Scientist: The target is a DUF11 domain-containing protein from Bacilli, possibly just one domain of it. The site is a lysine-rich stretch of strands and adjoining loops, and the binder is a nanobody.

Target: KPEAIITPEYKNGKIKAEKTVNNPAPKLGEEVEYRITFRNVVEHGKLAKVKIKDELPNSLEFVEGSERAEGDNPKPLHVKVKNGIVLAEYPEITDTKERSIIFKAKV

Starting nanobody: QVQLVESGGGLVQAGGSLRLSCAASGRTVSDLVTGWFRQAPGKEREFVAAIGSGDGGTYYADSVKGRFTISRDNAKNTVYLQMNSLKPEDTAVYYCAASSEGLWDADDPSEYQYWGQGTQVTVSS

Co-folded model of the target and the binder:
Amino acid sequence: KPEAIITPEYKNGKIKAEKTVNNPAPKLGEEVEYRITFRNVVEHGKLAKVKIKDELPNSLEFVEGSERAEGDNPKPLHVKVKNGIVLAEYPEITDTKERSIIFKAKV
Amino acid sequence: QVQLVESGGGLVQAGGSLRLSCAASGRTVSDLVTGWFRQAPGKEREFVAAIGSGDGGTYYADSVKGRFTISRDNAKNTVYLQMNSLKPEDTAVYYCAASSEGLWDADDPSEYQYWGQGTQVTVSS
């Protein structure tokens, strides 16, 4: 099961995060959609260089072009997938609004 | 294969404004993460601002927040840096930089693959 790691460089805030999947028991060859949802839970807190990392296990194949971000500004600078690793960076978050990184994988 | 050409620099009095332009060729600027850096004599190159690819966000160094605005005009394939309330401390050569492969640290110059030649901004007191 994939795990997401969220590492802020500046910690005058605190992250709460959850990773969900739209189908927890997919059959071979099916696509599933993962959602990594997070927010800063400290009112008036500031987080800088928030990096989101999710490594896909060998049994899953990333669906190219499926990666995206949802949520209010700021948006991440980029959502990148390389060598089975999903990575995104938010250089700064200063509110408590929810944001998500979404991507698909094939079993 | 991306070329970046900065323009808009010059001499301006403190409190004044300038708009820098970074014209891109070889790639669509909306596919790039574009940043502005500056370097004063005898100092290391310093991050100023960045704008993400697509509908990505904008980010600023603390020293310019509220005074500078980065923006993109996709029709002209150009990124702008609007600099208001300029101070003598803003005097530097300003460089446009771009990353086509994505990046993890917007303020790290080593993550940008393409660089312009720079445009001089001089702010007199």

Colleague: Every structure and binding effect here is computed rather than measured. Numbering is sequential along each chain, with no antibody scheme. Initially, the binder's CDR2 meets target K75, L77 and P91, while its CDR3 residues D105 and D107 pair with target K51 and K49. Each round builds on the best design so far, the parent.

Scientist: True or false: S53E with Y59R, both in CDR2, strengthens binding.

Colleague: True, predicted binding improves, and this becomes the parent. E53 keeps the backbone hydrogen bond to target L77, adding contact with H78 and a salt bridge to K80. R59 gives up tyrosine's contacts with target P74, K75, L77 and E92, stays against P91, and pairs with E89 despite lying beside positive K49. Elsewhere, binder G57 bonds to target K75, and binder D62 pairs with target K11. Better charge matching may explain the gain, but neither replacement is isolated.

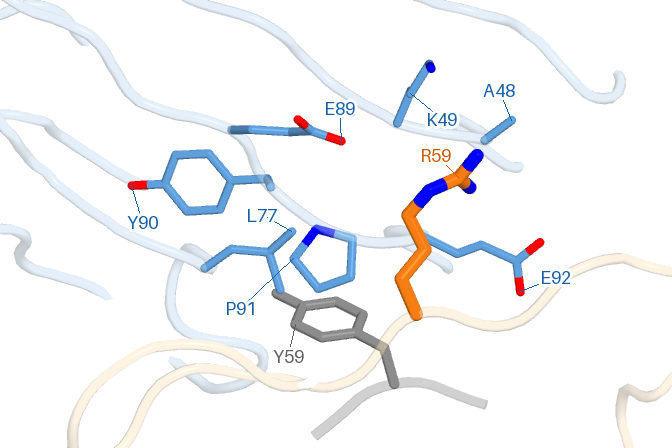
Y59R near target K49, E89 and P91, with the old side chain gray, the new one orange and target residues blue. Throughout, dashed lines are the polar contacts of just the one model drawn; the text goes by what most predictions agree on, which may be fewer bonds.

Scientist: Quick sanity check on D105Y: gain, loss, or wash?

Colleague: A large predicted loss, so the parent stays. D105 bridges target K49 and K51, and with tyrosine the binder cannot be placed reliably. Those lysines probably need a compact negative partner.

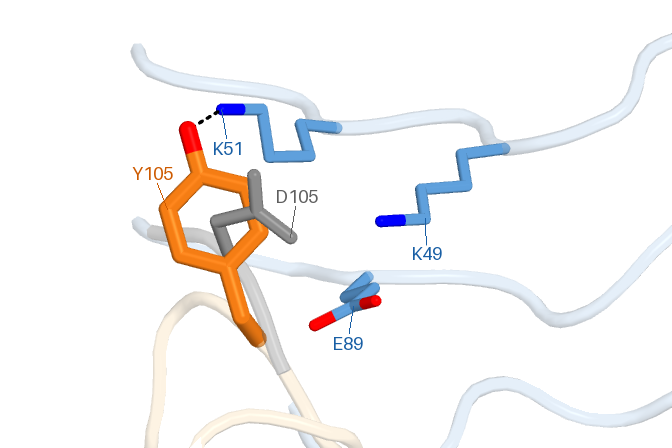
D105Y beside target K49, K51 and E89.

Scientist: Assume G102D is introduced in CDR3. Is binding predicted to drop?

Colleague: Yes, sharply, and it is discarded. G102 only grazes target H78 and K80, and the variant has no dependable bound structure. Despite the nearby lysines, the loop may need glycine's smallness or flexibility more than a charge.

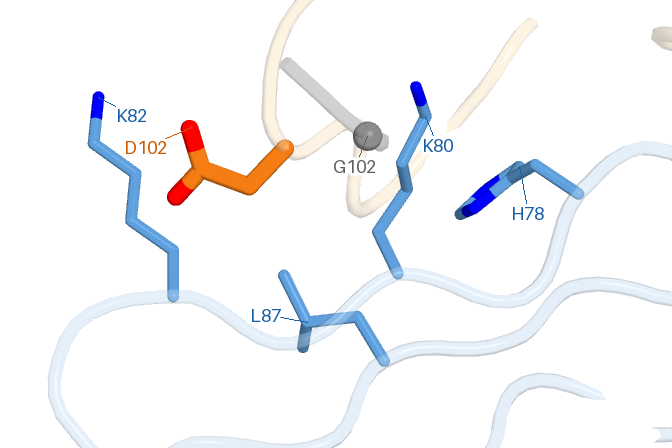
G102D beside target H78, K80 and K82.

Scientist: Does the R59Y, A106Y, P109A variant represent an improvement?

Colleague: No, a large predicted regression, and the parent stands. In the parent, R59 and the backbone of A106 both engage target E89, while P109 has no lasting contact. The variant's placement is uncertain, so the cause is unresolved.

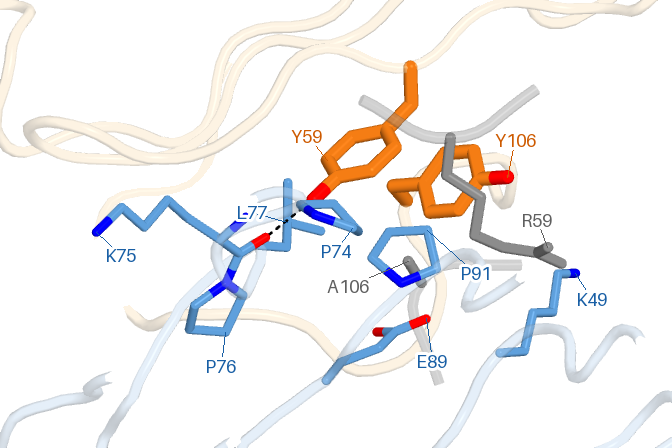
R59Y and A106Y near target L77, E89 and P91.

Scientist: How does D55Y with L103T alter recognition of the target?

Colleague: Predicted recognition worsens, so neither is kept. Binder position 55 skims target K75 either way. T103 retains the backbone bond to target H78 but trades leucine's packing for hydrogen bonds to H78 and E89. These may not repay the cost of taking polar groups out of water.

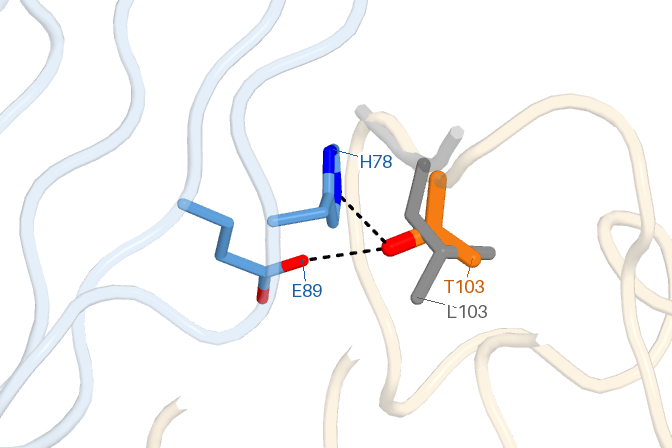
L103T beside target H78 and E89.

Scientist: Is this binder improved by D55G, G57S and W104I?

Colleague: It appears not; modelled binding is far worse, and the parent stays. Binder D55 and G57 sit by target K75, while W104 spreads across target T7, K51, I52 and K53. No convincing complex emerges afterward. Isoleucine may be too small for that patch, though the CDR2 replacements could also matter.

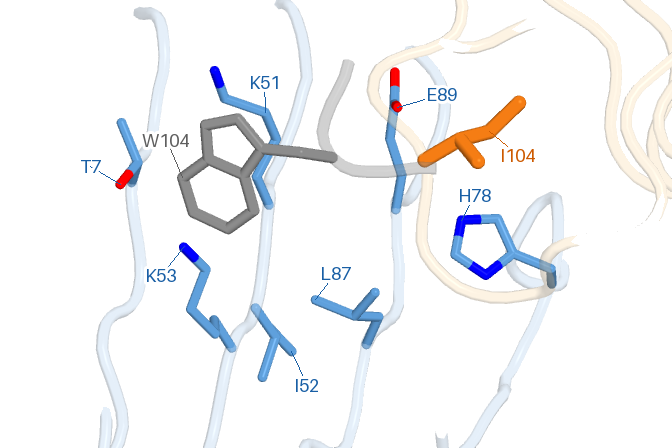
W104I, laid onto the parent's pose, near target T7, K51, I52 and K53.

Scientist: True or false: L103G with D105N strengthens binding.

Colleague: False; predicted binding gets much weaker, and both are dropped. Glycine removes the side chain resting on target H78, and asparagine removes the charge facing K49 and K51. The binder finds no reliable position, which again fits a need for that charge without isolating it.

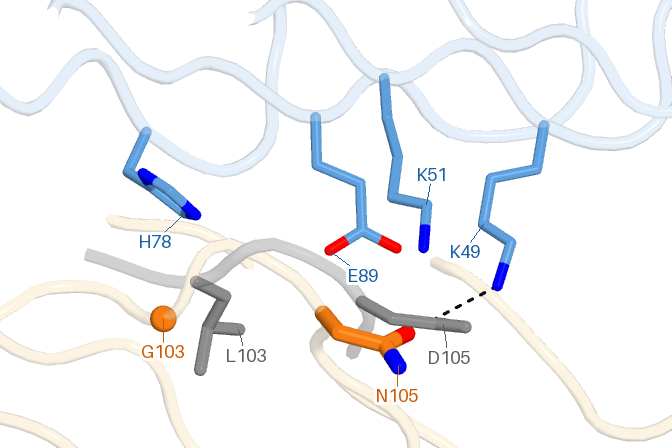
D105N and L103G near target K49, K51 and H78.

Scientist: A50V, T58L and E101S: gain, loss, or wash?

Colleague: A predicted gain, and all three enter the parent. In CDR2, V50 reaches target L77, where alanine has no steady contact, and L58 brushes L77 as well as P91. In CDR3, S101 surrenders a salt bridge to target K82. Added nonpolar contact may outweigh that loss, but the credit cannot be divided.

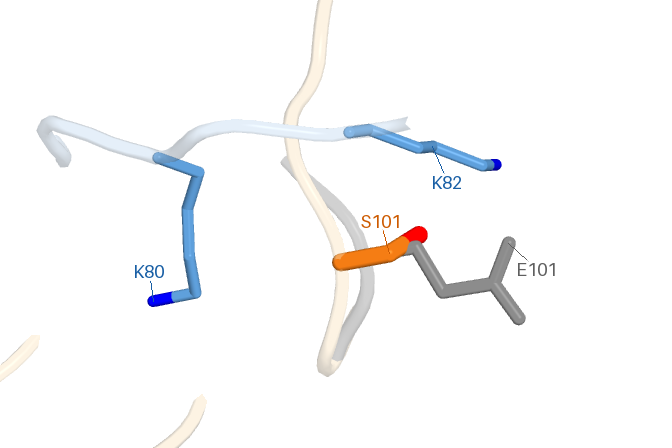
E101S beside target K80 and K82.

Scientist: Assume S99D is introduced in CDR3. Is binding predicted to drop?

Colleague: No, it's predicted to rise, and D99 is carried forward. Neither residue holds a target contact, so direct interactions don't explain it. Elsewhere, binder D55 settles against target K75, and binder L103 loses its packing with target H78. Extra negative charge may suit this lysine-rich face from a distance.

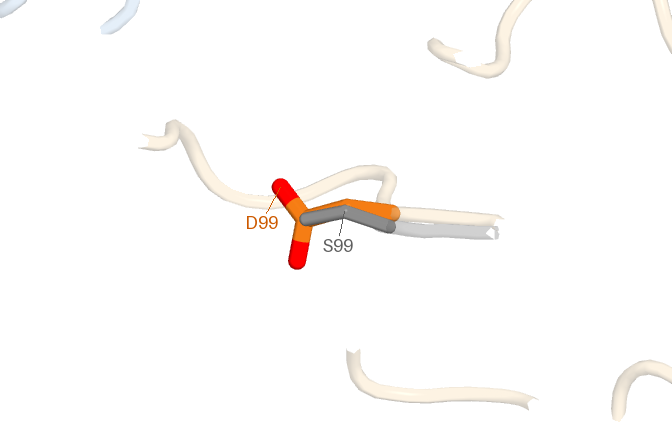
S99D, with no target residue close enough to draw.

Scientist: Does D55E represent an improvement?

Colleague: No; predicted binding is about the same, so D55 stays. The longer glutamate touches target K75 more lightly but preserves the charge, which may be enough.

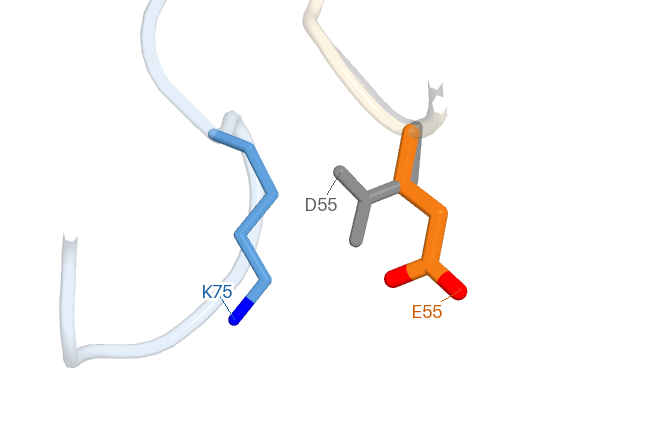
D55E beside target K75.

Scientist: How do V33W, L103Q and W104Y alter recognition?

Colleague: It worsens greatly in the prediction, and none is kept. In CDR1, V33 nestles against target L77 and H78, where tryptophan might crowd. Binder L103 bonds to H78 through its backbone, and tyrosine at 104 offers less surface for the patch around target K51. Without a trustworthy complex, these explanations remain tentative.

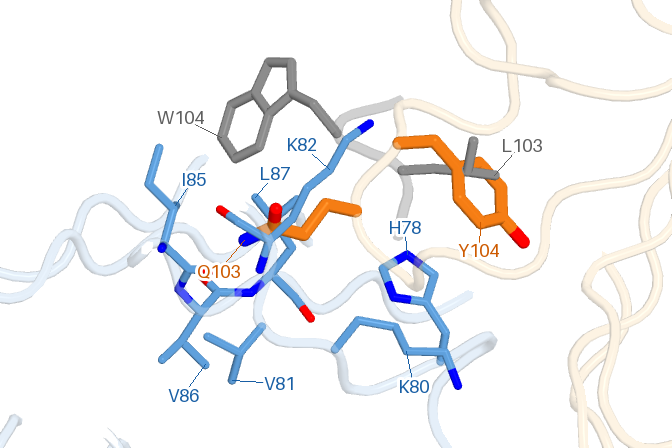
W104Y and L103Q, laid onto the parent's pose, near target H78, K80 and L87.

Scientist: Is the binder improved by L58M, G102E and L103F?

Colleague: It appears not; computed binding is much worse, so the parent remains. M58 stays as peripheral as leucine. E102 lies against target K82 but loses glycine's backbone bond to it, and F103 contacts target H78 without leucine's backbone bond. Binder W104 also shifts from target T7 toward L87. The larger side chains plausibly displace CDR3.

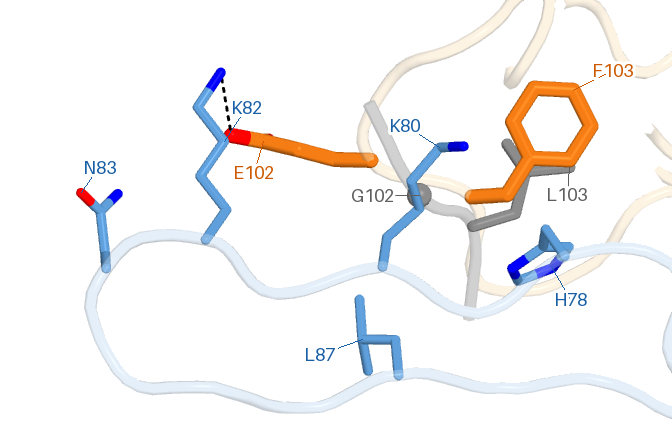
G102E and L103F near target H78, K80 and K82.

Scientist: True or false: S101D strengthens binding.

Colleague: False; predicted binding is essentially unchanged, and serine stays. Both residues merely skirt target K80 and K82. Aspartate forms no salt bridge, so being near lysines seems insufficient here.

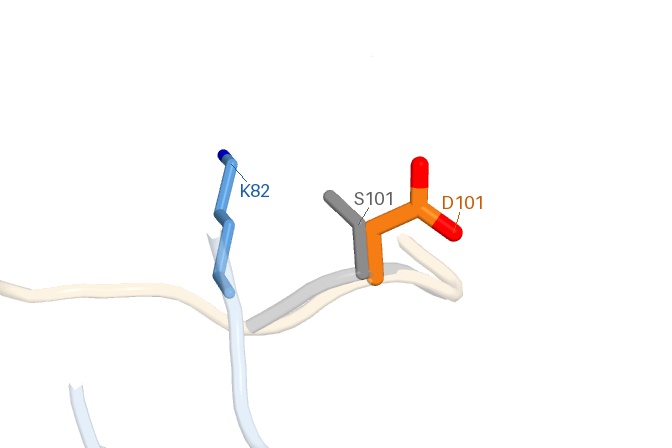
S101D beside target K82.

Scientist: Quick check on R59Y with W104R: gain, loss, or wash?

Colleague: A large computed loss, leaving the parent in place. Y59 keeps target P91 but exchanges K49 for E92, and binder D62 loses its bridge to target K11. R104 contacts target K51 and L87 but abandons T7, I52 and K53. A positive side chain probably substitutes poorly for a broad ring among lysines.

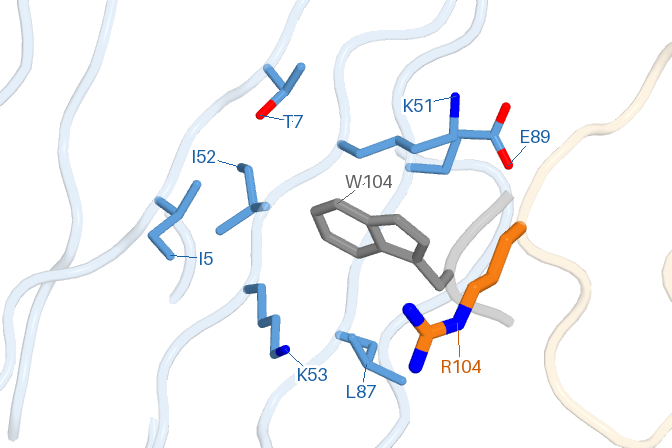
W104R near target T7, K51, K53 and L87.

Scientist: Assume R59Y, S101I and G102D are introduced. Is binding predicted to drop?

Colleague: Yes, steeply, and none carries forward. Y59 retains contact with target K49 and P91, and I101 remains marginal. D102 gains a salt bridge to target K82 but loses the backbone bond, while binder D62 again parts from target K11. The new charge pair apparently cannot compensate.

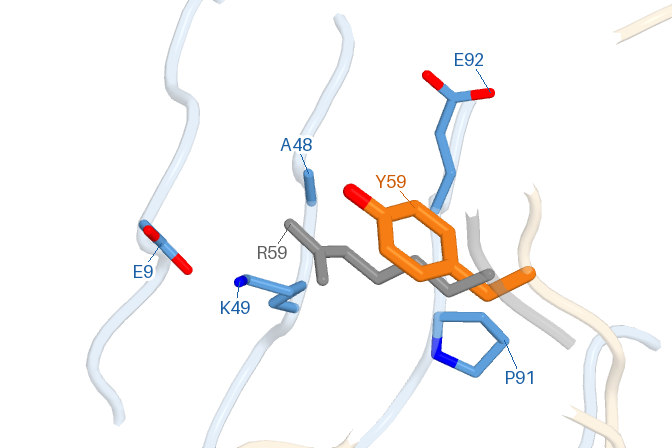
R59Y near target K49, P91 and E92.

Scientist: Does the L58T, R59Y, A106P variant improve binding?

Colleague: No, it is a large predicted regression, and the parent holds. T58 loses leucine's faint contacts, while Y59 returns to the target loop around P74 and K75. P106 touches target L77 and P91 but, lacking an amide hydrogen, cannot donate alanine's backbone bond to E89. Binder D62's bridge disappears too. Those polar losses may outweigh the added packing.

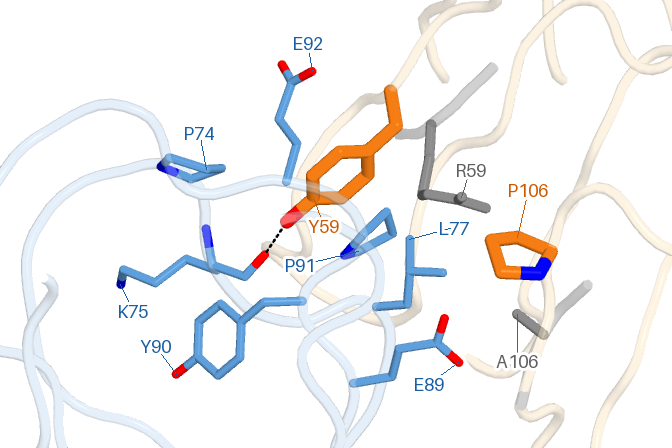
R59Y and A106P near target P74, L77, E89 and P91.

Scientist: How do E53W, D55E and W104E alter recognition?

Colleague: Predicted recognition is far worse, so the parent stays. W53 covers target H78, V79 and K80 but forfeits the K80 salt bridge. E104 pairs with target K53 and touches L87, yet leaves T7, K51 and I52. D55E loosens contact with target K75 but is roughly neutral alone, which points toward the other replacements.

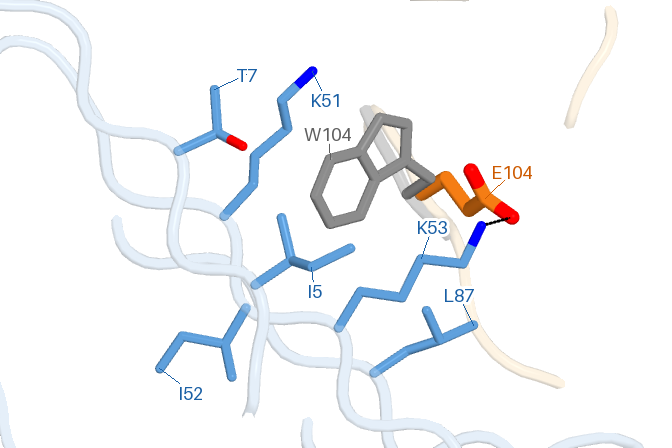
W104E near target K51, K53 and L87.

Scientist: Which design comes out best overall?

Colleague: The one carrying A50V, S53E, T58L, Y59R, S99D and E101S. Its predicted binding is far better than the start's, with a confidently modelled interface.

Final nanobody: QVQLVESGGGLVQAGGSLRLSCAASGRTVSDLVTGWFRQAPGKEREFVAVIGEGDGGLRYADSVKGRFTISRDNAKNTVYLQMNSLKPEDTAVYYCAADSSGLWDADDPSEYQYWGQGTQVTVSS

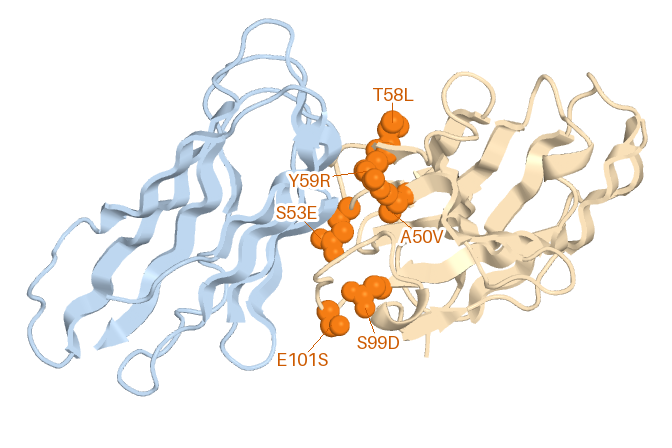
The final complex, with the target pale blue, the binder pale orange and side chains that differ from the start as orange spheres.

Scientist: What does this target want from a binder?

Colleague: The predictions favor well-placed acids facing its lysines: binder D105 at K49 and K51, D107 at K49, E53 at K80 and D62 at K11. D99 helps without steady contact. They also favor a broad aromatic at binder 104, modest nonpolar residues at 33 and 50 against target L77, and arginine at 59, although that evidence comes from combined replacements.

Backbone bonds from binder 53, 57, 102, 103 and 106 complete the modelled interface. Position 55 accepts either acid, and 101 accepts serine or aspartate. The predictions argue against replacing G102, neutralising D105, shrinking W104, or trading CDR3's backbone bonds for extra side-chain contact.